The target is a RICIN domain-containing protein from Pseudonocardiaceae.

Target sequence: MEFRNALRRVTTWGVTIAAAGTMLITAGTGTAMANTGEEEAPVTALASYTINNANTGNCLTANQIVDHINAVFTNTCVGADSQKWSIAGGKFVNVGTGQCLDHFGDFIATSHCFGDTHEKVKYQRWTADSTPKKWIRNAWFTGSCMHSGGGAVEYVTPRACGSSSSRWTFAPV

Starting minibinder: MKKLLKFINSPNVLAQVKKKSNGSEVIVLIKKDAPPVSQEEVDSVSGFYSNGNKAIFPISELKSPEGRQRLLDAARDLKYSKK

Predicted starting complex, target first:
């Protein structure tokens, strides 16, 4: 499944509207979502999700800076904006911070979002399969999956793709 | 600080805090097969400096989101560059 049209970029809202004027449709995507032909689905621009570890049910969270790193971890789901993610174009934007999920090879964190033409945006693009409990993989570092352990609070790390600790569900909020 | 350096160290990249002659501190990221950073190189840094083998910048860069991003980007570039 491709994630598109759900990302709200604070600085580029007007640009997005102009781009949508022709449809595009475009856009380097596989099978399009249900295409009504009349207009874009503005509802998808507001879509956000909790992202829950399939083993623990805990929520992907970004609300702490640990040793100068914008930490990404799982903990109890409490409805906070720091546990809500807007997903569009493969980018996972934290609603609470406005930062993008970003892969650093050995660890995962959030960073200021790169623009879509920046060479480093490739590290901020993620894919998820179409299963109900999905592997989430970085589009550039494809050899691993997002993983979180079984504790009440756990860092999210890249690990070999496996069973429920490496699988995630997306729940619309 | 030590946890940040531990996170960005890898089999091929070393991260260190070093002091300039004036006592201020810099962060040095360097490929382990590169020539060691000289004190002259450390002392000449006034902002972010990098090449294909190393990156050096004042530790004060970590006070801003932009400086933290430059550190993490530099570590990633050094770890995963072809050379």
């Amino acid at each position: 499944m491709e994630f598109r049209n759900a990302l709200r970029r604070v600085t580029t809202w007007g640009v997005t509207i102009a781009a949508a004027g022709t449809m595009l449709i475009t856009a380097g995507t596989g099978t399009a979502m249900a295409n009504t032909g009349e207009e874009e689905a503005p509802v998808t621009a507001l879509a956000s999700y909790t992202i829950n570890n399939a083993n623990t049910g805990n929520c992907l969270t970004a609300n702490q800076i640990v040793d100068h790193i914008n930490a990404v971890f799982t903990n109890t789901c409490v409805g906070a904006d720091s546990q809500k993610w807007s997903i569009a174009g493969g980018k996972f934007v934290n609603v609470g911070t406005g930062q993008c999920l970003d892969h650093f090879g050995d660890f995962i964190a959030t960073s200021h979002c790169f623009g879509d033409t920046h060479e480093k945006v490739k590290y901020q693009r993620w894919t998820a399969d179409s299963t109900p409990k999905k592997w989430i993989r970085n589009a550039w570092f494809t050899g691993s999956c997002m993983h979180s352990g079984g504790g009440a609070v756990e860092y999210v790390t890249p690990r070999a793709c496996g069973s429920s600790s490496s699988r995630w569900t997306f729940a619309p909020v | 600080m030590k946890k940040l350096l531990k996170f960005i160290n890898s089999p091929n990249v070393l991260a260190q805090v070093k002091k300039k002659s004036n006592g201020s501190e810099v962060i040095v990221l360097i490929k382990k097969d590169a020539p060691p950073v000289s004190q002259e190189e450390v002392d000449s840094v006034s902002g972010f400096y990098s090449n294909g083998n190393k990156a050096i910048f004042p530790i004060s860069e970590l006070k801003s989101p932009e400086g933290r991003q430059r550190l993490l980007d530099a570590a990633r570039d050094l770890k995963y560059s072809k050379k």

All structures and effects on binding described here are computed rather than measured, and may be mistaken.

## Variant 1

Q: What does the swap R76K do to the starting binder?

A: Computed binding goes down. Arg76, in the binder's fourth helix, forms a salt bridge with the target's Asp102, hydrogen-bonds to its His103 backbone and lies against its Phe104, Tyr123 and Phe141. The lysine variant cannot be placed reliably on the target, which suggests that positive charge alone is not enough. The starting design stays.

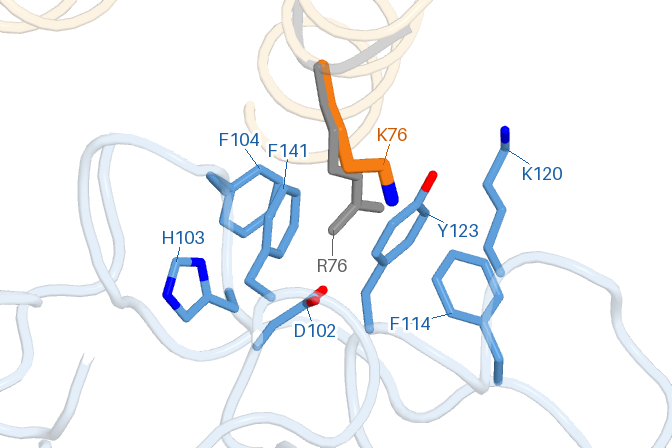
R76K laid onto the earlier pose, with the old side chain gray, the new one orange and target residues, including Asp102, His103 and Phe104, blue. The close-ups each come from a single predicted structure, whose polar contacts are dashed; only those that persist from model to model count as bonds in the text.

## Variant 2

Q: How does R76P fare?

A: It lowers computed binding and leaves the pose uncertain. Proline cannot make arginine's bonds to the target's Asp102 and His103, and it tends to disrupt helices, so either may contribute. The swap is dropped.

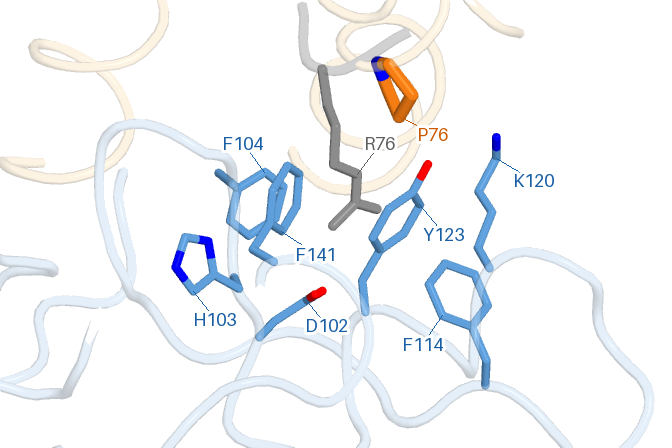
R76P laid onto the earlier pose, near the target's Asp102, His103 and Tyr123.

## Variant 3

Q: What comes of F7M/N9E/D77S/Y80R?

A: Computed binding goes down, with no dependable pose. In the starting binder, Phe7 touches the target's Ile69, Asn9 grazes its Asp106, Asp77 forms a salt bridge with its Lys120, and Tyr80 rests on its Gly105 and Phe141. Serine removes a charge and arginine replaces an aromatic ring, but no single swap can be blamed. None is kept.

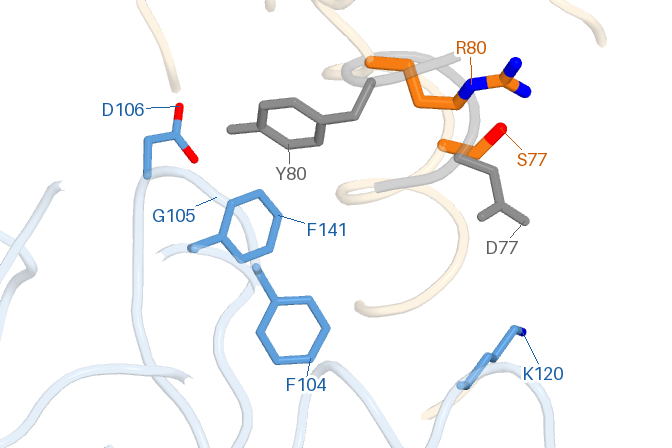
Y80R and D77S beside the target's Gly105, Lys120 and Phe141.

## Variant 4

Q: What happens with R76N?

A: Computed binding falls, and the binder's placement is unclear. Asparagine can form hydrogen bonds, but it is neutral and probably too short to span the target's Asp102, His103 and nearby rings as arginine does. The starting design remains the best design so far.

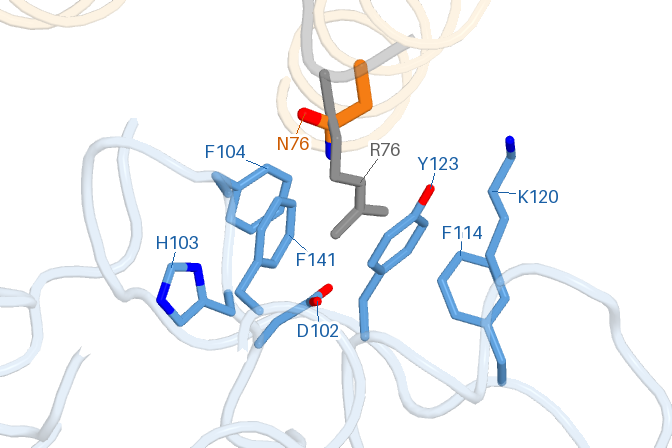
R76N laid onto the earlier pose, by the target's Asp102, His103 and Phe104.

## Variant 5

Q: What is the effect of F7Q, in the binder's first helix?

A: Computed binding goes up sharply. Phe7 only leaned on the target's Ile69. Gln7 keeps that contact, hydrogen-bonds to the same residue's backbone and reaches the target's His68 and Phe107. An amide plausibly suits this loop because it can pair with backbone atoms, which a phenyl ring cannot. The binder's Lys3 also gains a salt bridge with the target's Asp67. This becomes the best design so far.

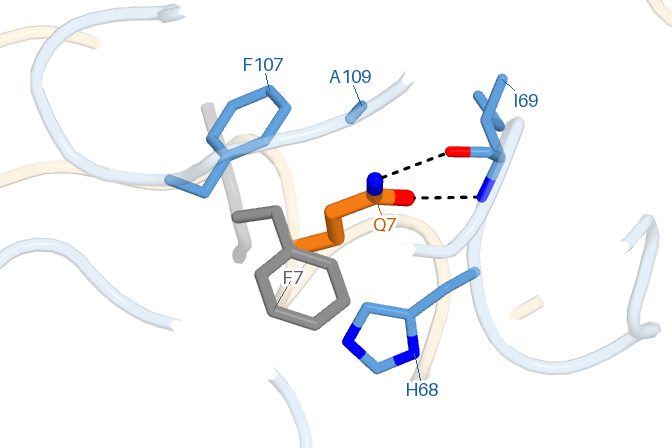
F7Q with the target's His68, Ile69 and Phe107.

## Variant 6

Q: Where does A75H, in the fourth helix, take the design?

A: It raises computed binding and is carried forward with F7Q. Ala75 had no lasting contact, whereas His75 reaches the target's Phe107, so the gain may come from ring meeting ring. Meanwhile the binder's Gln7 trades the target's Phe107 for its Ala71 and Tyr155, and the binder's Lys3 loses its salt bridge.

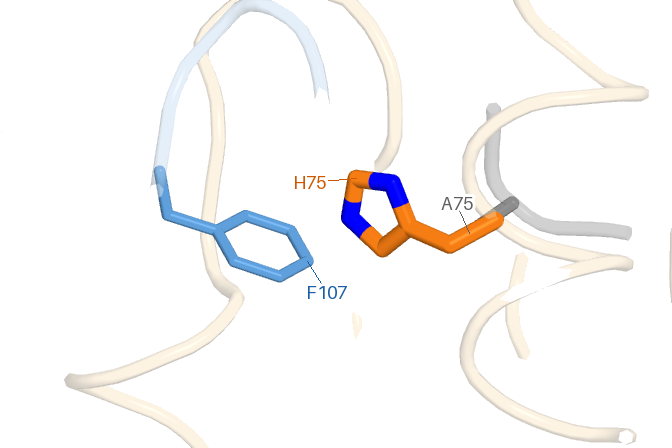
A75H next to the target's Phe107.

## Variant 7

Q: How does the design respond to R76Q?

A: Computed binding goes down steeply, and no trustworthy pose emerges. Glutamine is longer than asparagine but still cannot form a salt bridge with the target's Asp102. Taken with the lysine result, this suggests the site needs arginine's reach and flat, charged tip together. Arg76 stays.

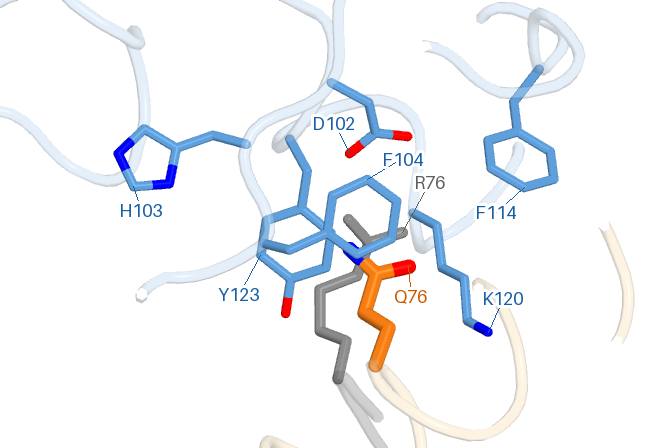
R76Q among the target's Asp102, His103, Phe104 and Tyr123.

## Variant 8

Q: What does Q7R/I8F/P11R/H75M do?

A: Computed binding holds about level. The binder's Arg7 keeps the hydrogen bond to the target's Ile69 backbone and adds one to its His68 backbone. Phe8 covers the target's Ile69 and Phe107 as Ile8 did. Arg11 lacks proline's faint contact with the target's Asp106, and Met75 lacks histidine's contact with its Phe107. Gains and losses may cancel, and the swaps are set aside.

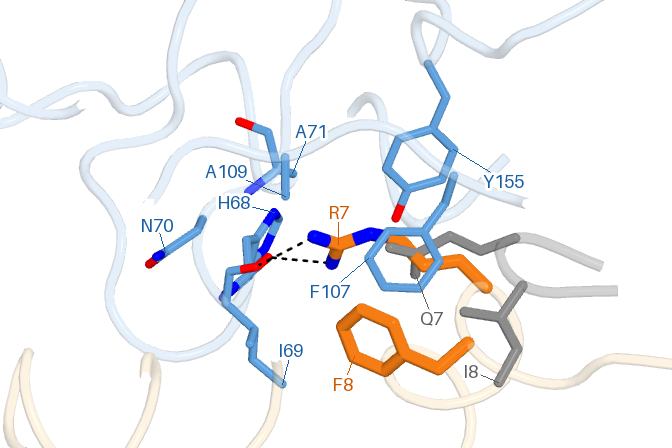
Q7R and I8F near the target's His68, Ile69, Phe107 and Tyr155.

## Variant 9

Q: What follows from L4I, in the first helix?

A: There is no clear change in computed binding. The binder's Leu4 touches the target's Ile69, and Ile4 does the same while also meeting its Asp67. These equally sized hydrophobic side chains seem interchangeable here. The best design so far is unchanged.

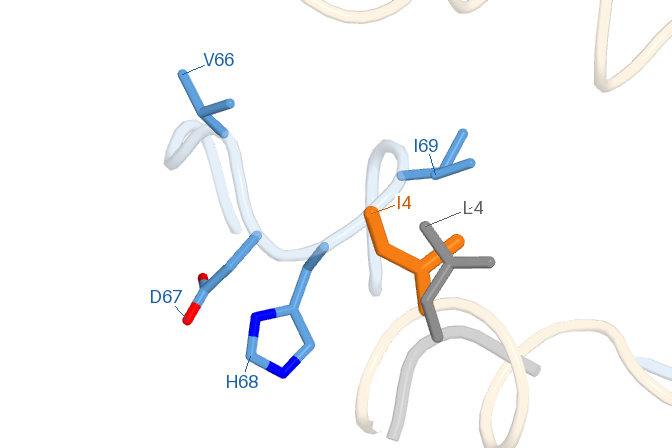
L4I beside the target's Asp67 and Ile69.

## Variant 10

Q: How does K79L, in the fourth helix, turn out?

A: Computed binding goes down. The binder's Lys79 forms a salt bridge with the target's Asp106, while Leu79 merely skims the target's Phe104, Gly105 and Asp106. A hydrocarbon side chain offers the acid no partner, which probably explains the drop. Lysine is kept.

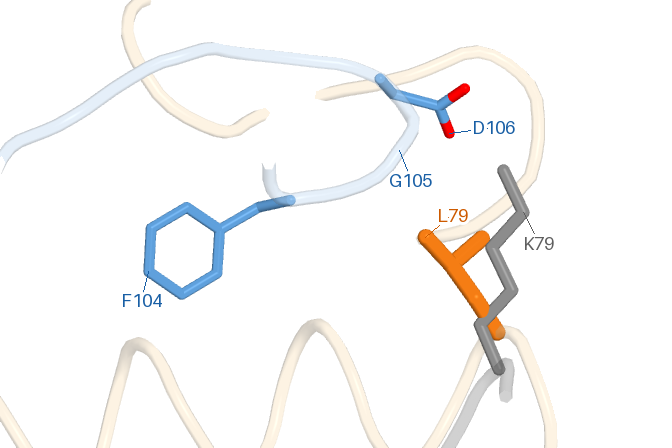
K79L by the target's Phe104, Gly105 and Asp106.

## Variant 11

Q: What is the result of L72F, in the same helix?

A: Down goes computed binding. The binder's Leu72 nestles among the target's Ile69, Asn70, Phe104, Phe107 and Ala109. Phe72 keeps these neighbours except Ile69, which also loses its contacts with the binder's Leu4 and Ile8 and its hydrogen bond with Gln7. The bulkier ring may disturb the first helix's fit, and new contacts elsewhere do not compensate. Leu72 stays.

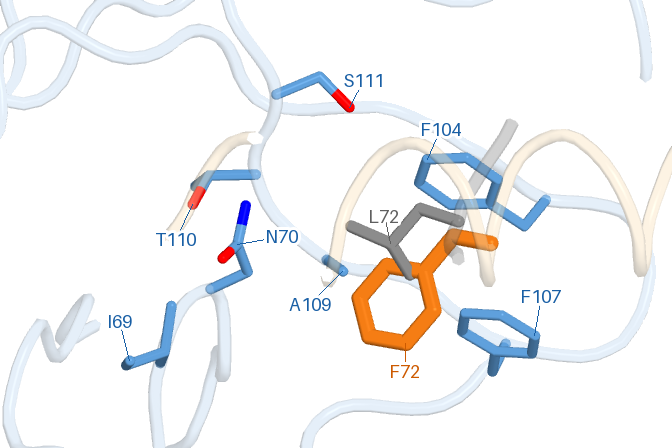
L72F among the target's Ile69, Asn70, Phe104 and Phe107.

## Variant 12

Q: What happens with L4I/I8L/S44A/K63A?

A: Computed binding goes up, making this the best design so far. The binder's Ile4 stays on the target's Ile69 and gains a backbone-to-backbone hydrogen bond with its Asp67. Leu8 keeps the target's Ile69 but gives up its Phe107, which the binder's Gln7 regains. The binder's Lys3 recovers its salt bridge to the target's Asp67. Binder positions 44 and 63 have no lasting contact before or after. L4I alone made no clear difference, and the gain cannot be assigned to any one swap.

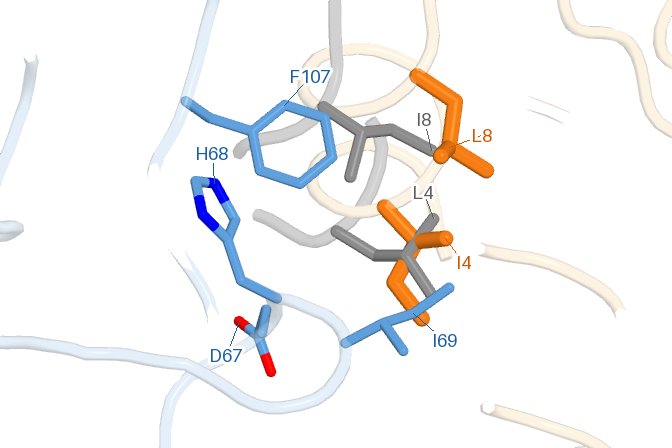
L4I and I8L with the target's Asp67, Ile69 and Phe107.

## Variant 13

Q: What does F48Y, in a binder loop, do?

A: It leaves computed binding about where it was. Neither ring makes lasting contact with the target, so the added hydroxyl has no evident partner there. The binder's His75 loses touch with the target's Phe107 at no clear cost. The swap is not kept.

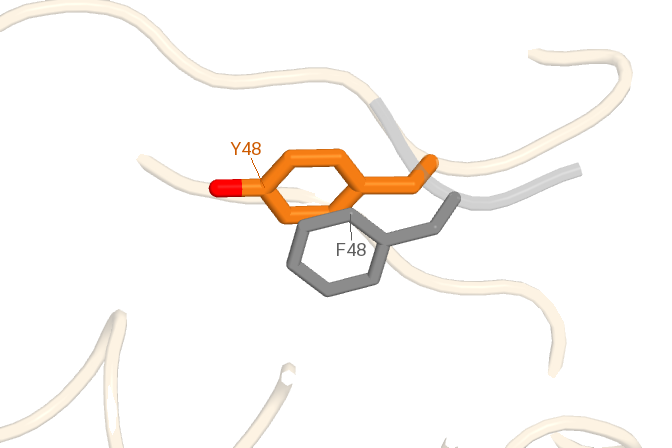
F48Y, with no target residue close enough to be drawn.

## Variant 14

Q: How does K79I fare?

A: Computed binding drops a long way. In the best design so far, Lys79 hydrogen-bonds to the target's Phe104 backbone as well as pairing with its Asp106. Ile79 touches that aspartate but can make neither bond. As with leucine, the likely cost is an acid left without its positive partner. Lys79 remains.

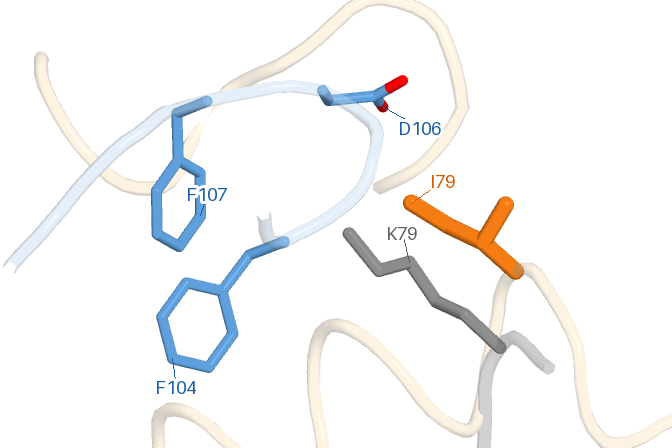
K79I near the target's Phe104, Asp106 and Phe107.

## Variant 15

Q: What comes of L8F/L71R/D73E/Y80V?

A: Computed binding goes down heavily. The binder's Phe8 still touches the target's Ile69, but Arg71 loses the contact leucine had with it. Val80 keeps the target's Phe141 and lets go of its Gly105. The binder's Glu73 gains a salt bridge with the target's Lys120, yet that lysine now lies near the binder's Arg76, a like charge. Lost packing and repulsion could both matter, and the swaps cannot be separated. All are discarded.

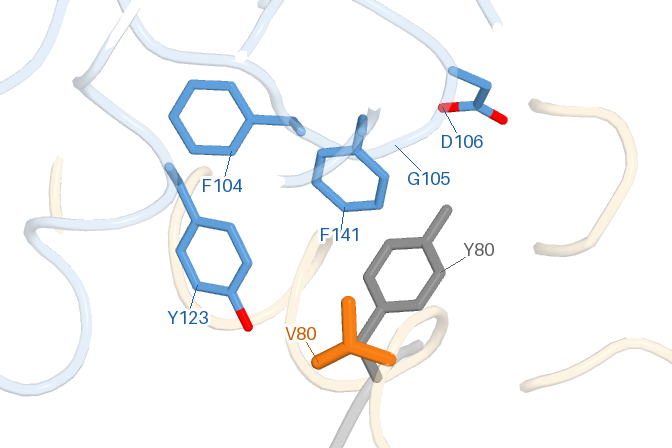
Y80V beside the target's Gly105, Tyr123 and Phe141.

## Variant 16

Q: What is the effect of L8K?

A: Computed binding declines, and the binder shifts on the target. Lys8 touches the target's Ile69, as leucine did, and also its Phe107, but brings a charge to these hydrophobic side chains, which may prompt the move. New polar contacts form elsewhere, while the binder's Lys3 loses its salt bridge with the target's Asp67. Leu8 stays.

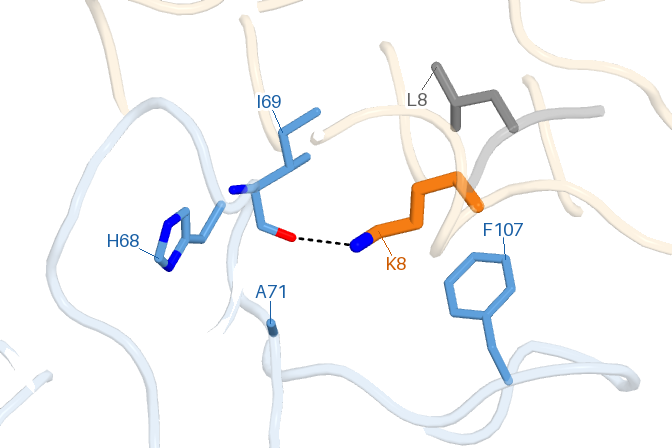
L8K near the target's His68, Ile69 and Phe107.

## Variant 17

Q: How does L8M turn out?

A: Computed binding is essentially unchanged. The binder's Met8 lies against the target's Phe107, where Leu8 lay against its Ile69. One hydrophobic contact apparently stands in for the other, and the best design so far keeps its leucine.

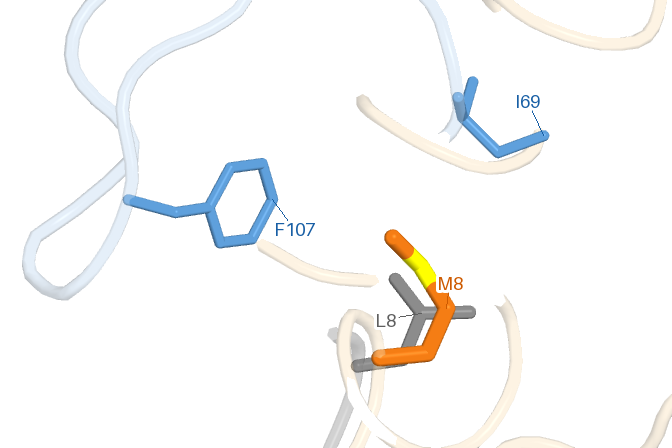
L8M with the target's Ile69 and Phe107.

## Variant 18

Q: What does K54V, in a binder strand, do?

A: Computed binding stays much the same. Neither lysine nor valine has lasting contact with the target, so removing this charge appears to matter little to the interface. The swap is not carried forward.

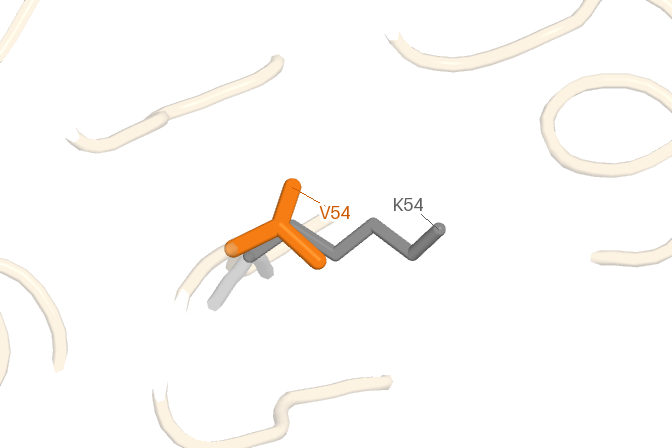
K54V, with no target residue near enough to be shown.

## What this target wants

The best design overall is variant 12, which carries L4I/F7Q/I8L/S44A/K63A/A75H. Its computed binding is far above that of the start, and its interface is predicted with confidence.

Final sequence: MKKILKQLNSPNVLAQVKKKSNGSEVIVLIKKDAPPVSQEEVDAVSGFYSNGNKAIFPISELASPEGRQRLLDAHRDLKYSKK

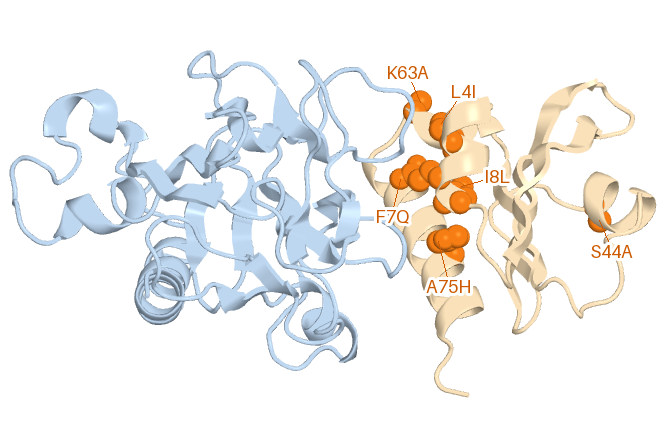
The final complex, with the target pale blue, the binder pale orange and side chains that differ from the start as orange spheres.

The predictions favor a fourth helix that matches the target's charges. The binder's Arg76 is central, joining the target's Asp102, His103 backbone, Phe104 and Tyr123, and Lys79 serves the target's Asp106. The binder's Asp77 pairs with the target's Lys120 and Tyr80 covers its Gly105 and Phe141, though neither was tested alone.

Around the target's Ile69 and Phe107, the predictions favor moderately sized hydrophobic side chains: leucine or isoleucine at binder position 4, leucine or methionine at 8, and leucine at 72. Histidine is preferred to alanine at 75. Binder position 7 does best with a polar side chain that reaches the target's Ile69 backbone, with glutamine the best-supported choice.

On these predictions, a binder should avoid replacing Arg76, even with lysine, and avoid a hydrophobic residue at 79, phenylalanine at 7 or 72, and lysine at 8.